# Side-chain swaps in a minibinder against a HIT domain-containing protein

The target was a HIT domain-containing protein from Asticcacaulis.

Target sequence: MSDFIVDPRIEASSIRLGDLRLCELRLQNDARFPWLVLLPKRAGLIELTDVLSEDDAALWADIRAAEKLARLAAAHLGFPVTKINIANLGNIVAQLHIHIIARNDRDPAWPGPVWGFGQAEPFAPERIDALVQTLKTNF

Starting binder sequence: SDEIVRNPKLYAKYFKIIYKNAKYTGDPKFYTKRFYRWVKLQVKAAKNKKLAKRFLKYITKKMKKIIAAN

The predicted pose of the binder on its target:
């Protein structure tokens, strides 16, 4: 269990924010959506149901915390929130990671999912630093 | 599968992105160490040991160059 390692494809496309109870929390580097990613800090997890039952409470506490932080990210970005999307996919990167995404009915992919829509738009460096600091101070 | 060790250029490119991002959000040494541990796990898991050895050599060389340039 000591060998939790984030896949480089996730490491390269997102910014580490810190640790919650069970999960490492990351900001997806895509300015189009307020988008957080949770990775449970257990080696070898692929499916959401691979999480052991003794970790369920911590996982759900982290999901609730990540939603609050996604709403905070949305506020920072001036992004109205109509809905939160929570999903695990894993077709490209198998390592278990859970998306928490703020959405609104005028966002560029609405009403469709964000996956496969257009191209990621990385944050400008000064913008991402400000957002990351805001989120880190609100764990 | 051996898909990862067949693609050394791709993963060197990911390391470059990771290392450059670390300037804005963290400690480059932490991310370098985490990436290298991941590389070693892929090498250990690979079925084609010659290919895995070539992957490790290529990645290590590229990591050193990227670190030295930044």
């Amino acid at each position: 269990m000591s060998d939790f390692i984030v896949d480089p494809r996730i490491e390269a496309s997102s910014i580490r924010l810190g640790d919650l109870r069970l999960c490492e929390l990351r900001l997806q580097n895509d300015a189009r959506f307020p988008w957080l990613v949770l990775l449970p800090k257990r080696a070898g997890l692929i499916e959401l149901t691979d999480v052991l039952s003794e970790d369920d409470a911590a996982l759900w506490a982290d999901i609730r915390a990540a939603e609050k932080l996604a709403r905070l990210a949305a506020a920072h970005l001036g992004f109205p929130v109509t809905k939160i999307n929570i999903a695990n996919l894993g077709n490209i990167v198998a390592q278990l990671h859970i998306h928490i995404i703020a959405r609104n009915d005028r966002d560029p992919a609405w009403p469709g999912p964000v996956w496969g829509f257009g191209q990621a738009e990385p944050f400008a460096p000064e913008r991402i630093d400000a957002l990351v600091q805001t989120l880190k101070t609100n764990f | 599968s051996d898909e990862i060790v067949r693609n050394p250029k791709l993963y060197a490119k990911y390391f470059k992105i990771i290392y450059k991002n670390a300037k804005y959000t963290g400690d480059p040494k932490f991310y370098t160490k985490r990436f290298y541990r991941w590389v070693k796990l892929q090498v250990k898991a690979a079925k084609n040991k010659k290919l895995a050895k070539r992957f490790l050599k290529y990645i290590t060389k590229k990591m050193k160059k990227i670190i030295a340039a930044n």

Every structure was computed rather than measured, as was every verdict on whether a swap strengthened, weakened or preserved binding.

(1) Put simply, Y14V, I17V and N21S together made the binder stick less tightly in the prediction. On its second helix, Tyr14 had rested against target Arg9 and Ala12, whereas Val14 met Pro8 and Arg9. Val17 still reached target Ala12, but Ser21 lost the contact of Asn21 with target Ile15. The smaller side chains probably covered the surface less well, a loss that a new hydrogen bond from binder Tyr11 to target Arg9 did not offset.

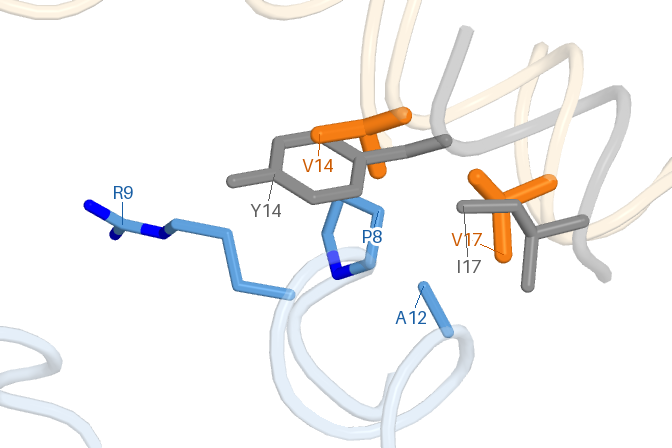
Y14V and I17V, with old side chains in gray, new ones in orange, and target Pro8, Arg9 and Ala12 in blue. Throughout, dashed lines are the polar contacts of just the one model drawn; the text follows the consensus of the predictions, so the two can differ.

(2) For the mutant carrying F30Y, the modelled association was disfavored relative to the parent, still the starting design. Phe30, on the binder's third helix, had grazed target Arg16. Tyr30 made no lasting contact, and binder Arg34 lost its packing against target Ile5, suggesting that even a peripheral hydroxyl could unsettle nearby contacts.

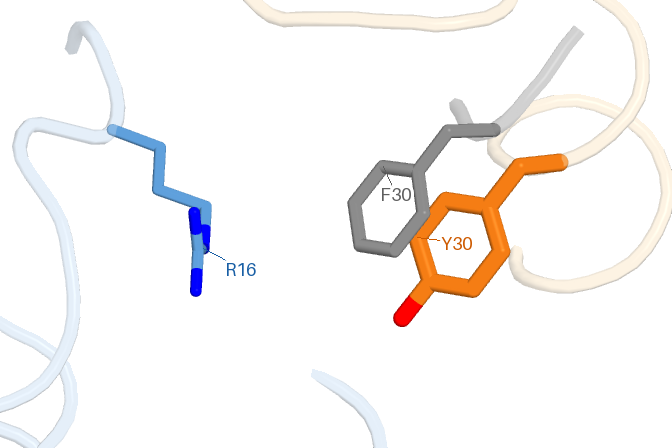
F30Y with target Arg16.

(3) The mutant carrying I17M, N21I and R34V was predicted to underperform the parent by a wide margin. Binder Ile17 and Asn21 had lain against target Ala12 and Ile15, while Arg34 had formed salt bridges with target Glu11 and Glu24. Valine cannot make such bridges, but the mutant could not be placed reliably, and this result singled out no one swap.

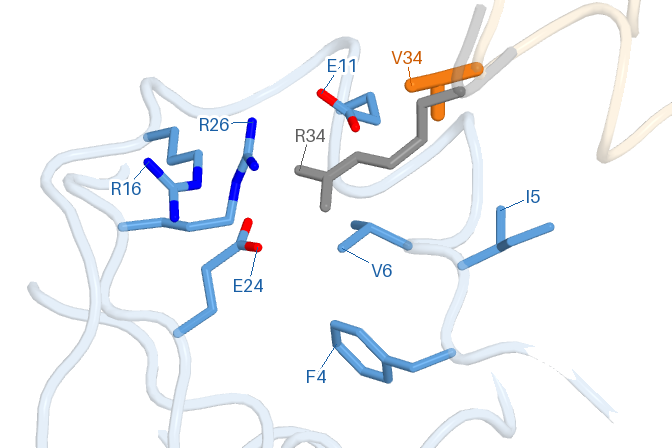
R34V with target Ile5, Val6, Glu11 and Glu24.

(4) When edited by I17T, the binder was expected to hold the target about as strongly as before. Threonine packed against target Ala12 as isoleucine had. Both branch at the beta carbon, and this small contact apparently did not need the larger, more hydrophobic residue. The parent was retained.

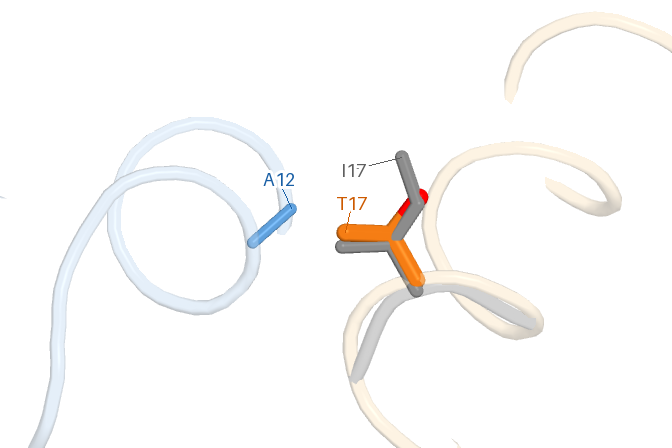
I17T with target Ala12.

(5) There was reason to expect that Y31F made binding stronger. On the binder's third helix, either ring packed against target Glu11 and Arg16, so the contacts at this position did not explain the gain. Possibly the tyrosine hydroxyl had been partly shielded from water without a good hydrogen bond in return. This mutant became the parent.

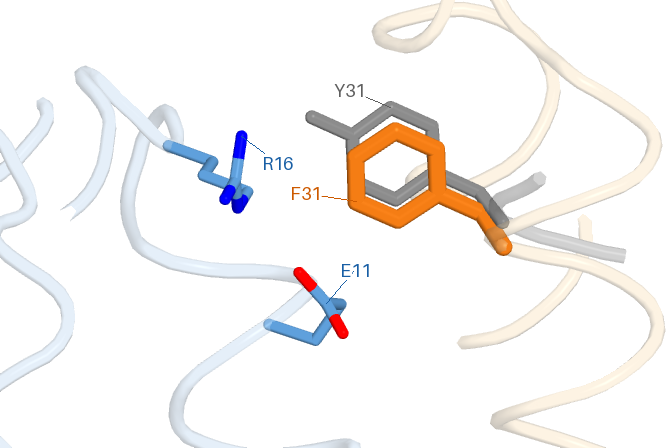
Y31F with target Glu11 and Arg16.

(6) In short, F30R made the binder stick far less tightly in the model, and no dependable bound arrangement emerged. Binder Phe30 had only brushed target Arg16, but an arginine here would bring two positive charges close together. Repulsion may thus have added to the sensitivity already seen with neutral tyrosine.

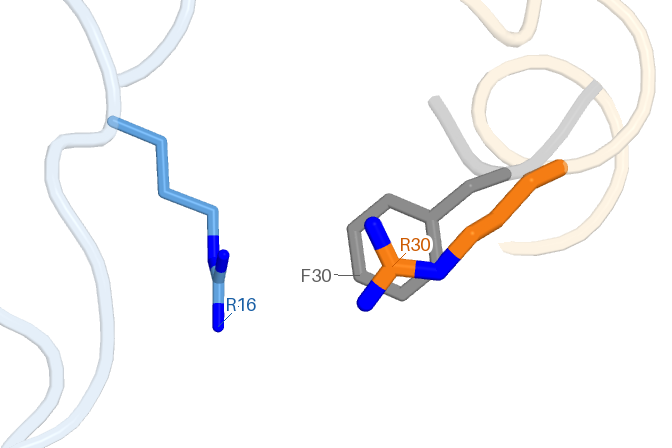
F30R with target Arg16.

(7) For the mutant carrying N70D, the computed association was on par with the parent. The binder's last residue lay in a loop and made no persistent target contact as either amide or acid, which probably explained why the added charge mattered little. The swap was not kept.

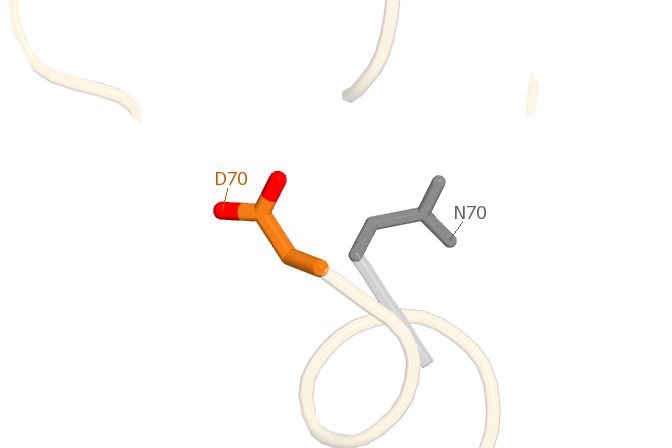
N70D, with no target residue near enough to be drawn.

(8) The mutant bearing K16R, Y24R and R37L fell far short of the parent in predicted binding. In the parent, Tyr24 lay against target Ile15, Ile128 and Asp129; Arg24 instead met Pro125 and formed a salt bridge with Asp129. Binder position 16 stayed off the target, and position 37 stayed on target Ile5. Giving up two hydrophobic partners may have been costly, although that swap was not tested alone.

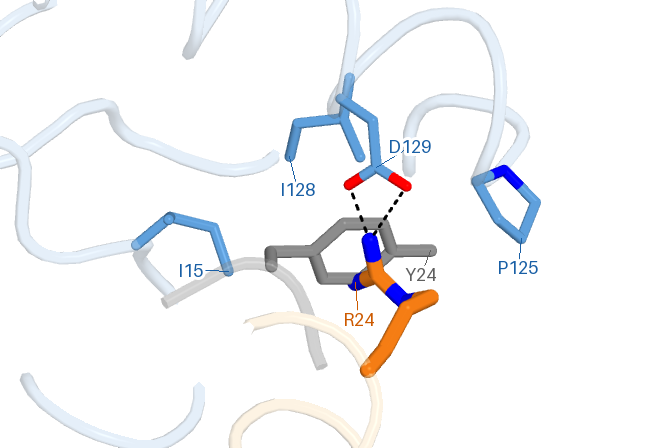
Y24R with target Ile15, Pro125, Ile128 and Asp129, the old binder laid onto the new pose.

(9) Once edited by W38H, the binder was predicted to hold the target much less strongly. Trp38, on its third helix, had spanned target Ile5 and Pro8, whereas His38 reached only Pro8. The smaller, more polar imidazole was probably a poor cover for this nonpolar patch, even though binder Tyr11 gained a contact with the same proline.

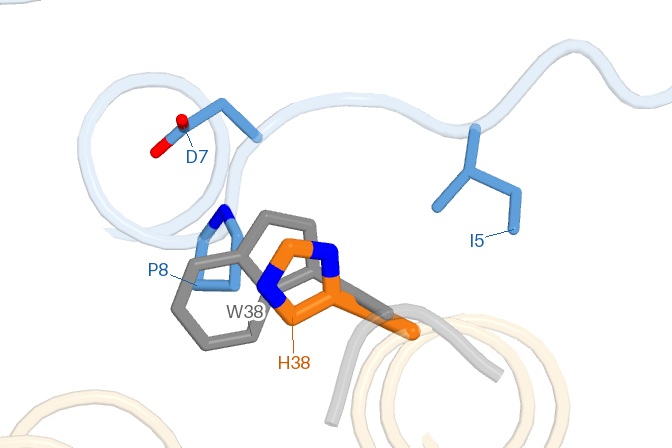
W38H with target Ile5, Asp7 and Pro8.

(10) There was reason to expect that N21V, R34W and R37Y made binding much weaker. Binder Asn21 had touched target Ile15, and both arginines had leaned on target Ile5. Aromatic rings could offer nonpolar surface but could not replace the salt bridges of binder Arg34. With no trustworthy model of the complex, that explanation remained tentative.

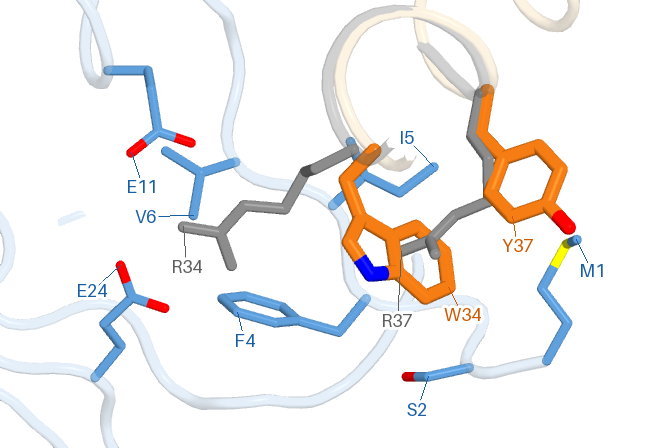
R34W and R37Y with target Ile5, Val6, Glu11 and Glu24, the mutant laid onto the parent's pose.

(11) Put simply, R34M greatly loosened predicted binding and left the binder without a reliable placement. Its Arg34 had packed against target Ile5 and Val6 while pairing with Glu11 and Glu24. Methionine kept a long, flexible chain but removed the charge. The salt bridges therefore seemed to be worth more than any repulsion from nearby target Arg16 and Arg26.

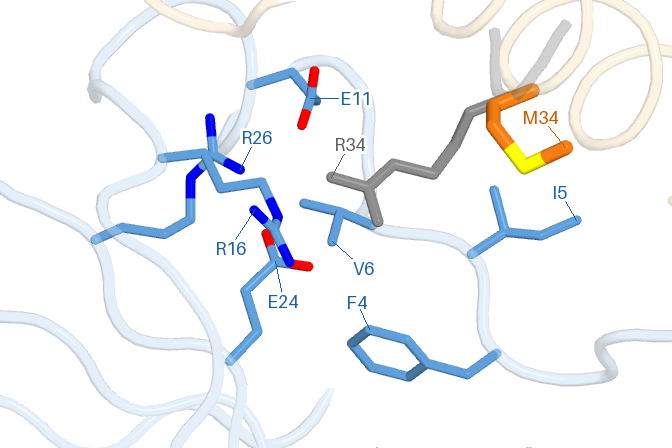
R34M with target Ile5, Val6, Glu11, Arg16, Glu24 and Arg26.

(12) For the mutant carrying I18G, R37L and Y58F, the modelled association was heavily disfavored, and the binder sat differently. Its Ile18 had contacted target Pro8, Glu11 and Ala12, but Gly18 merely skimmed Ala43 and Gly44. Leu37 only grazed target Met1, and binder position 58 remained out of contact. Glycine removes the side chain and tends to destabilize helices, making it a plausible but unproven cause.

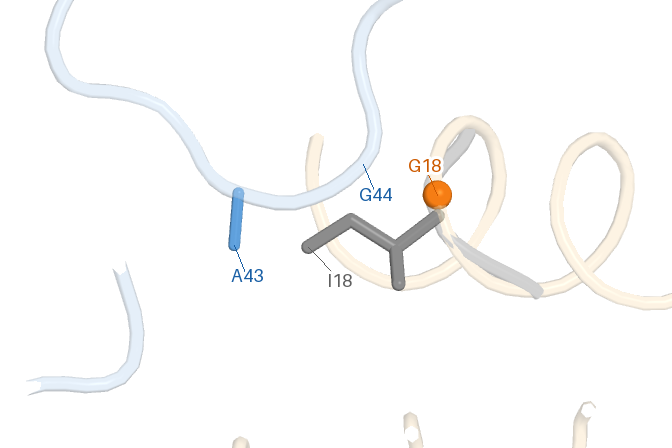
I18G with target Ala43 and Gly44, the old binder laid onto the new pose.

(13) The mutant with Y24R, F31L and K64L greatly underperformed the parent in computed binding. Binder Arg24 again left the two target isoleucines, pairing with Asp129 and also hydrogen bonding to the backbone of Pro125. Leu31 lost target Arg16 and scarcely reached Glu11, hinting that a flat ring suited those long side chains better. Binder position 64 had no stable contact before or after, and the individual effects could not be separated.

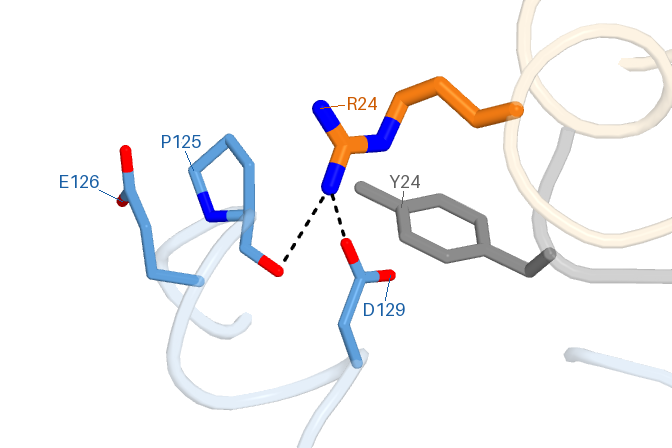
Y24R with target Pro125, Glu126 and Asp129, the old binder laid onto the new pose.

(14) When given I17V, F35L and W38Y, the binder was expected to bind far less strongly, and no convincing complex was found. Its Phe35 and Trp38 had both rested on target Pro8, with Trp38 also covering Ile5. Proline packs well against aromatic faces, so removing one ring and shrinking the other may have mattered more than trimming the residue facing target Ala12.

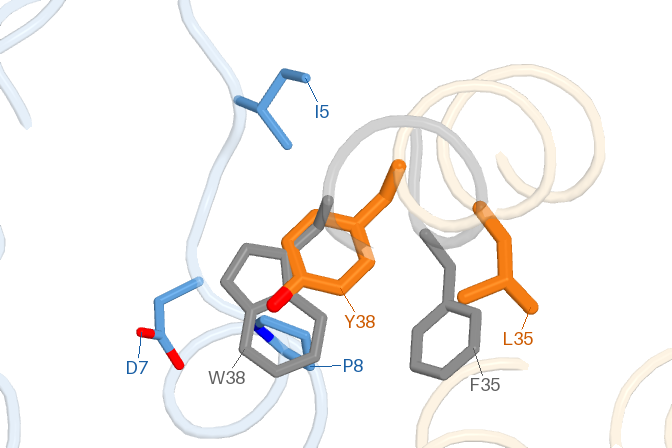
W38Y and F35L with target Ile5, Asp7 and Pro8.

(15) There was reason to expect that R34V alone made binding much weaker. Short and uncharged, valine could not pair with target Glu11 and Glu24 as arginine had, and the binder's position became uncertain. This agreed with the methionine result and showed that one swap sufficed for a loss like that of mutant 3.

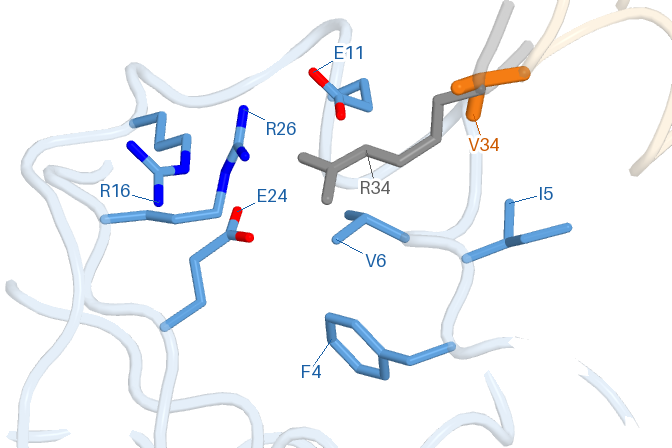
R34V with target Ile5, Val6, Glu11, Arg16, Glu24 and Arg26.

(16) In short, L10E, Y24R and R37L left predicted binding about as tight as before, and the parent was kept. Binder Arg24 again met target Pro125 and Asp129, Leu37 lightly touched target Ile5, and Tyr11 gained a hydrogen bond to target Arg9. Mutant 8 had shared two of these swaps yet fared far worse. Neither its Arg16 nor the present Glu10 steadily touched the target, so the contacts gave no clear reason for the difference.

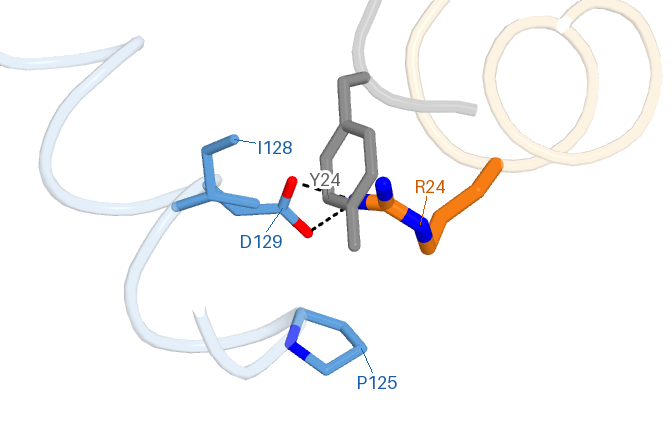
Y24R with target Pro125, Ile128 and Asp129, the old binder laid onto the new pose.

(17) For the mutant carrying Y11V, I17T and F35Y, the computed association was strongly disfavored, with no well-defined binding mode. Binder Tyr11 had lain against target Arg9, and Phe35 against target Pro8. Because I17T alone had been tolerated earlier, suspicion fell on the ring lost at position 11 or the hydroxyl added at position 35.

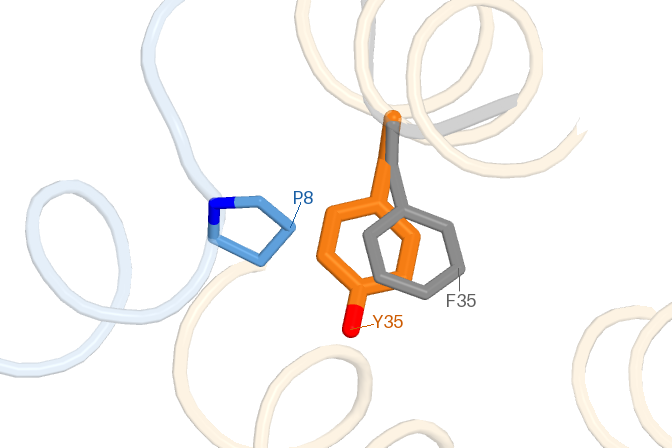
F35Y with target Pro8, the mutant laid onto the parent's pose.

(18) The mutant carrying I4P, R6K and R37L outperformed the parent in predicted binding and replaced it. On the binder's first helix, Pro4 gave up a faint contact with target Arg9, and position 6 stayed off the target. Leu37 packed against target Asp3 and Ile5, where the parent's arginine had met only Ile5, and binder Tyr11 gained target Pro8. Leucine plausibly suited the nonpolar Ile5, but it had also appeared in three mutants that brought no gain, so the credit belonged to the combination.

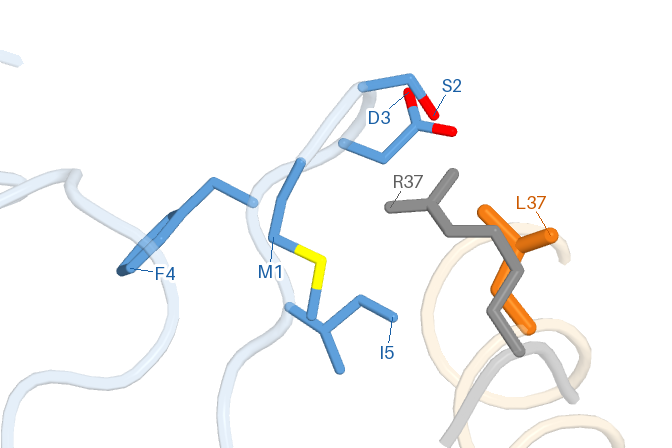
R37L with target Met1, Ser2, Asp3, Phe4 and Ile5.

Mutant 18 was the best design overall. It carried I4P, R6K, Y31F and R37L, had a confidently modelled interface, and was predicted to bind far better than the starting design.

Final binder sequence: SDEPVKNPKLYAKYFKIIYKNAKYTGDPKFFTKRFYLWVKLQVKAAKNKKLAKRFLKYITKKMKKIIAAN

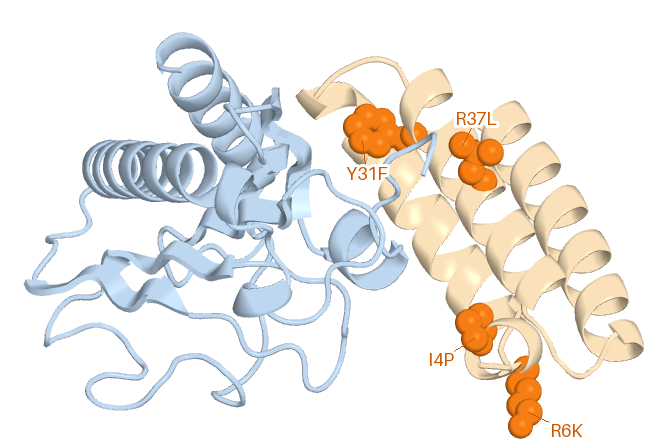
The final complex, with the target in pale blue, the binder in pale orange, and side chains that differ from the start as orange spheres.

Against this target, the predictions favored an interface carried by the binder's second and third helices. Single swaps gave the clearest support for arginine at position 34, pairing with target Glu11 and Glu24; tryptophan at 38, covering target Ile5 and Pro8; and phenylalanine rather than tyrosine at 30 and 31, near target Arg16. Combined swaps more tentatively favored Tyr14, Ile18 and Phe35 around target Pro8, and Leu37 beside target Ile5, where binder Leu41 also packed. Binder position 17 tolerated threonine, and position 70 aspartate.

The predictions argued against removing the binder's charge at 34, placing arginine at 30, or shrinking the side chains over target Ile5 and Pro8. They also gave no reason to trade the packing of binder Tyr24 for a salt bridge, since no mutant that did so surpassed its parent.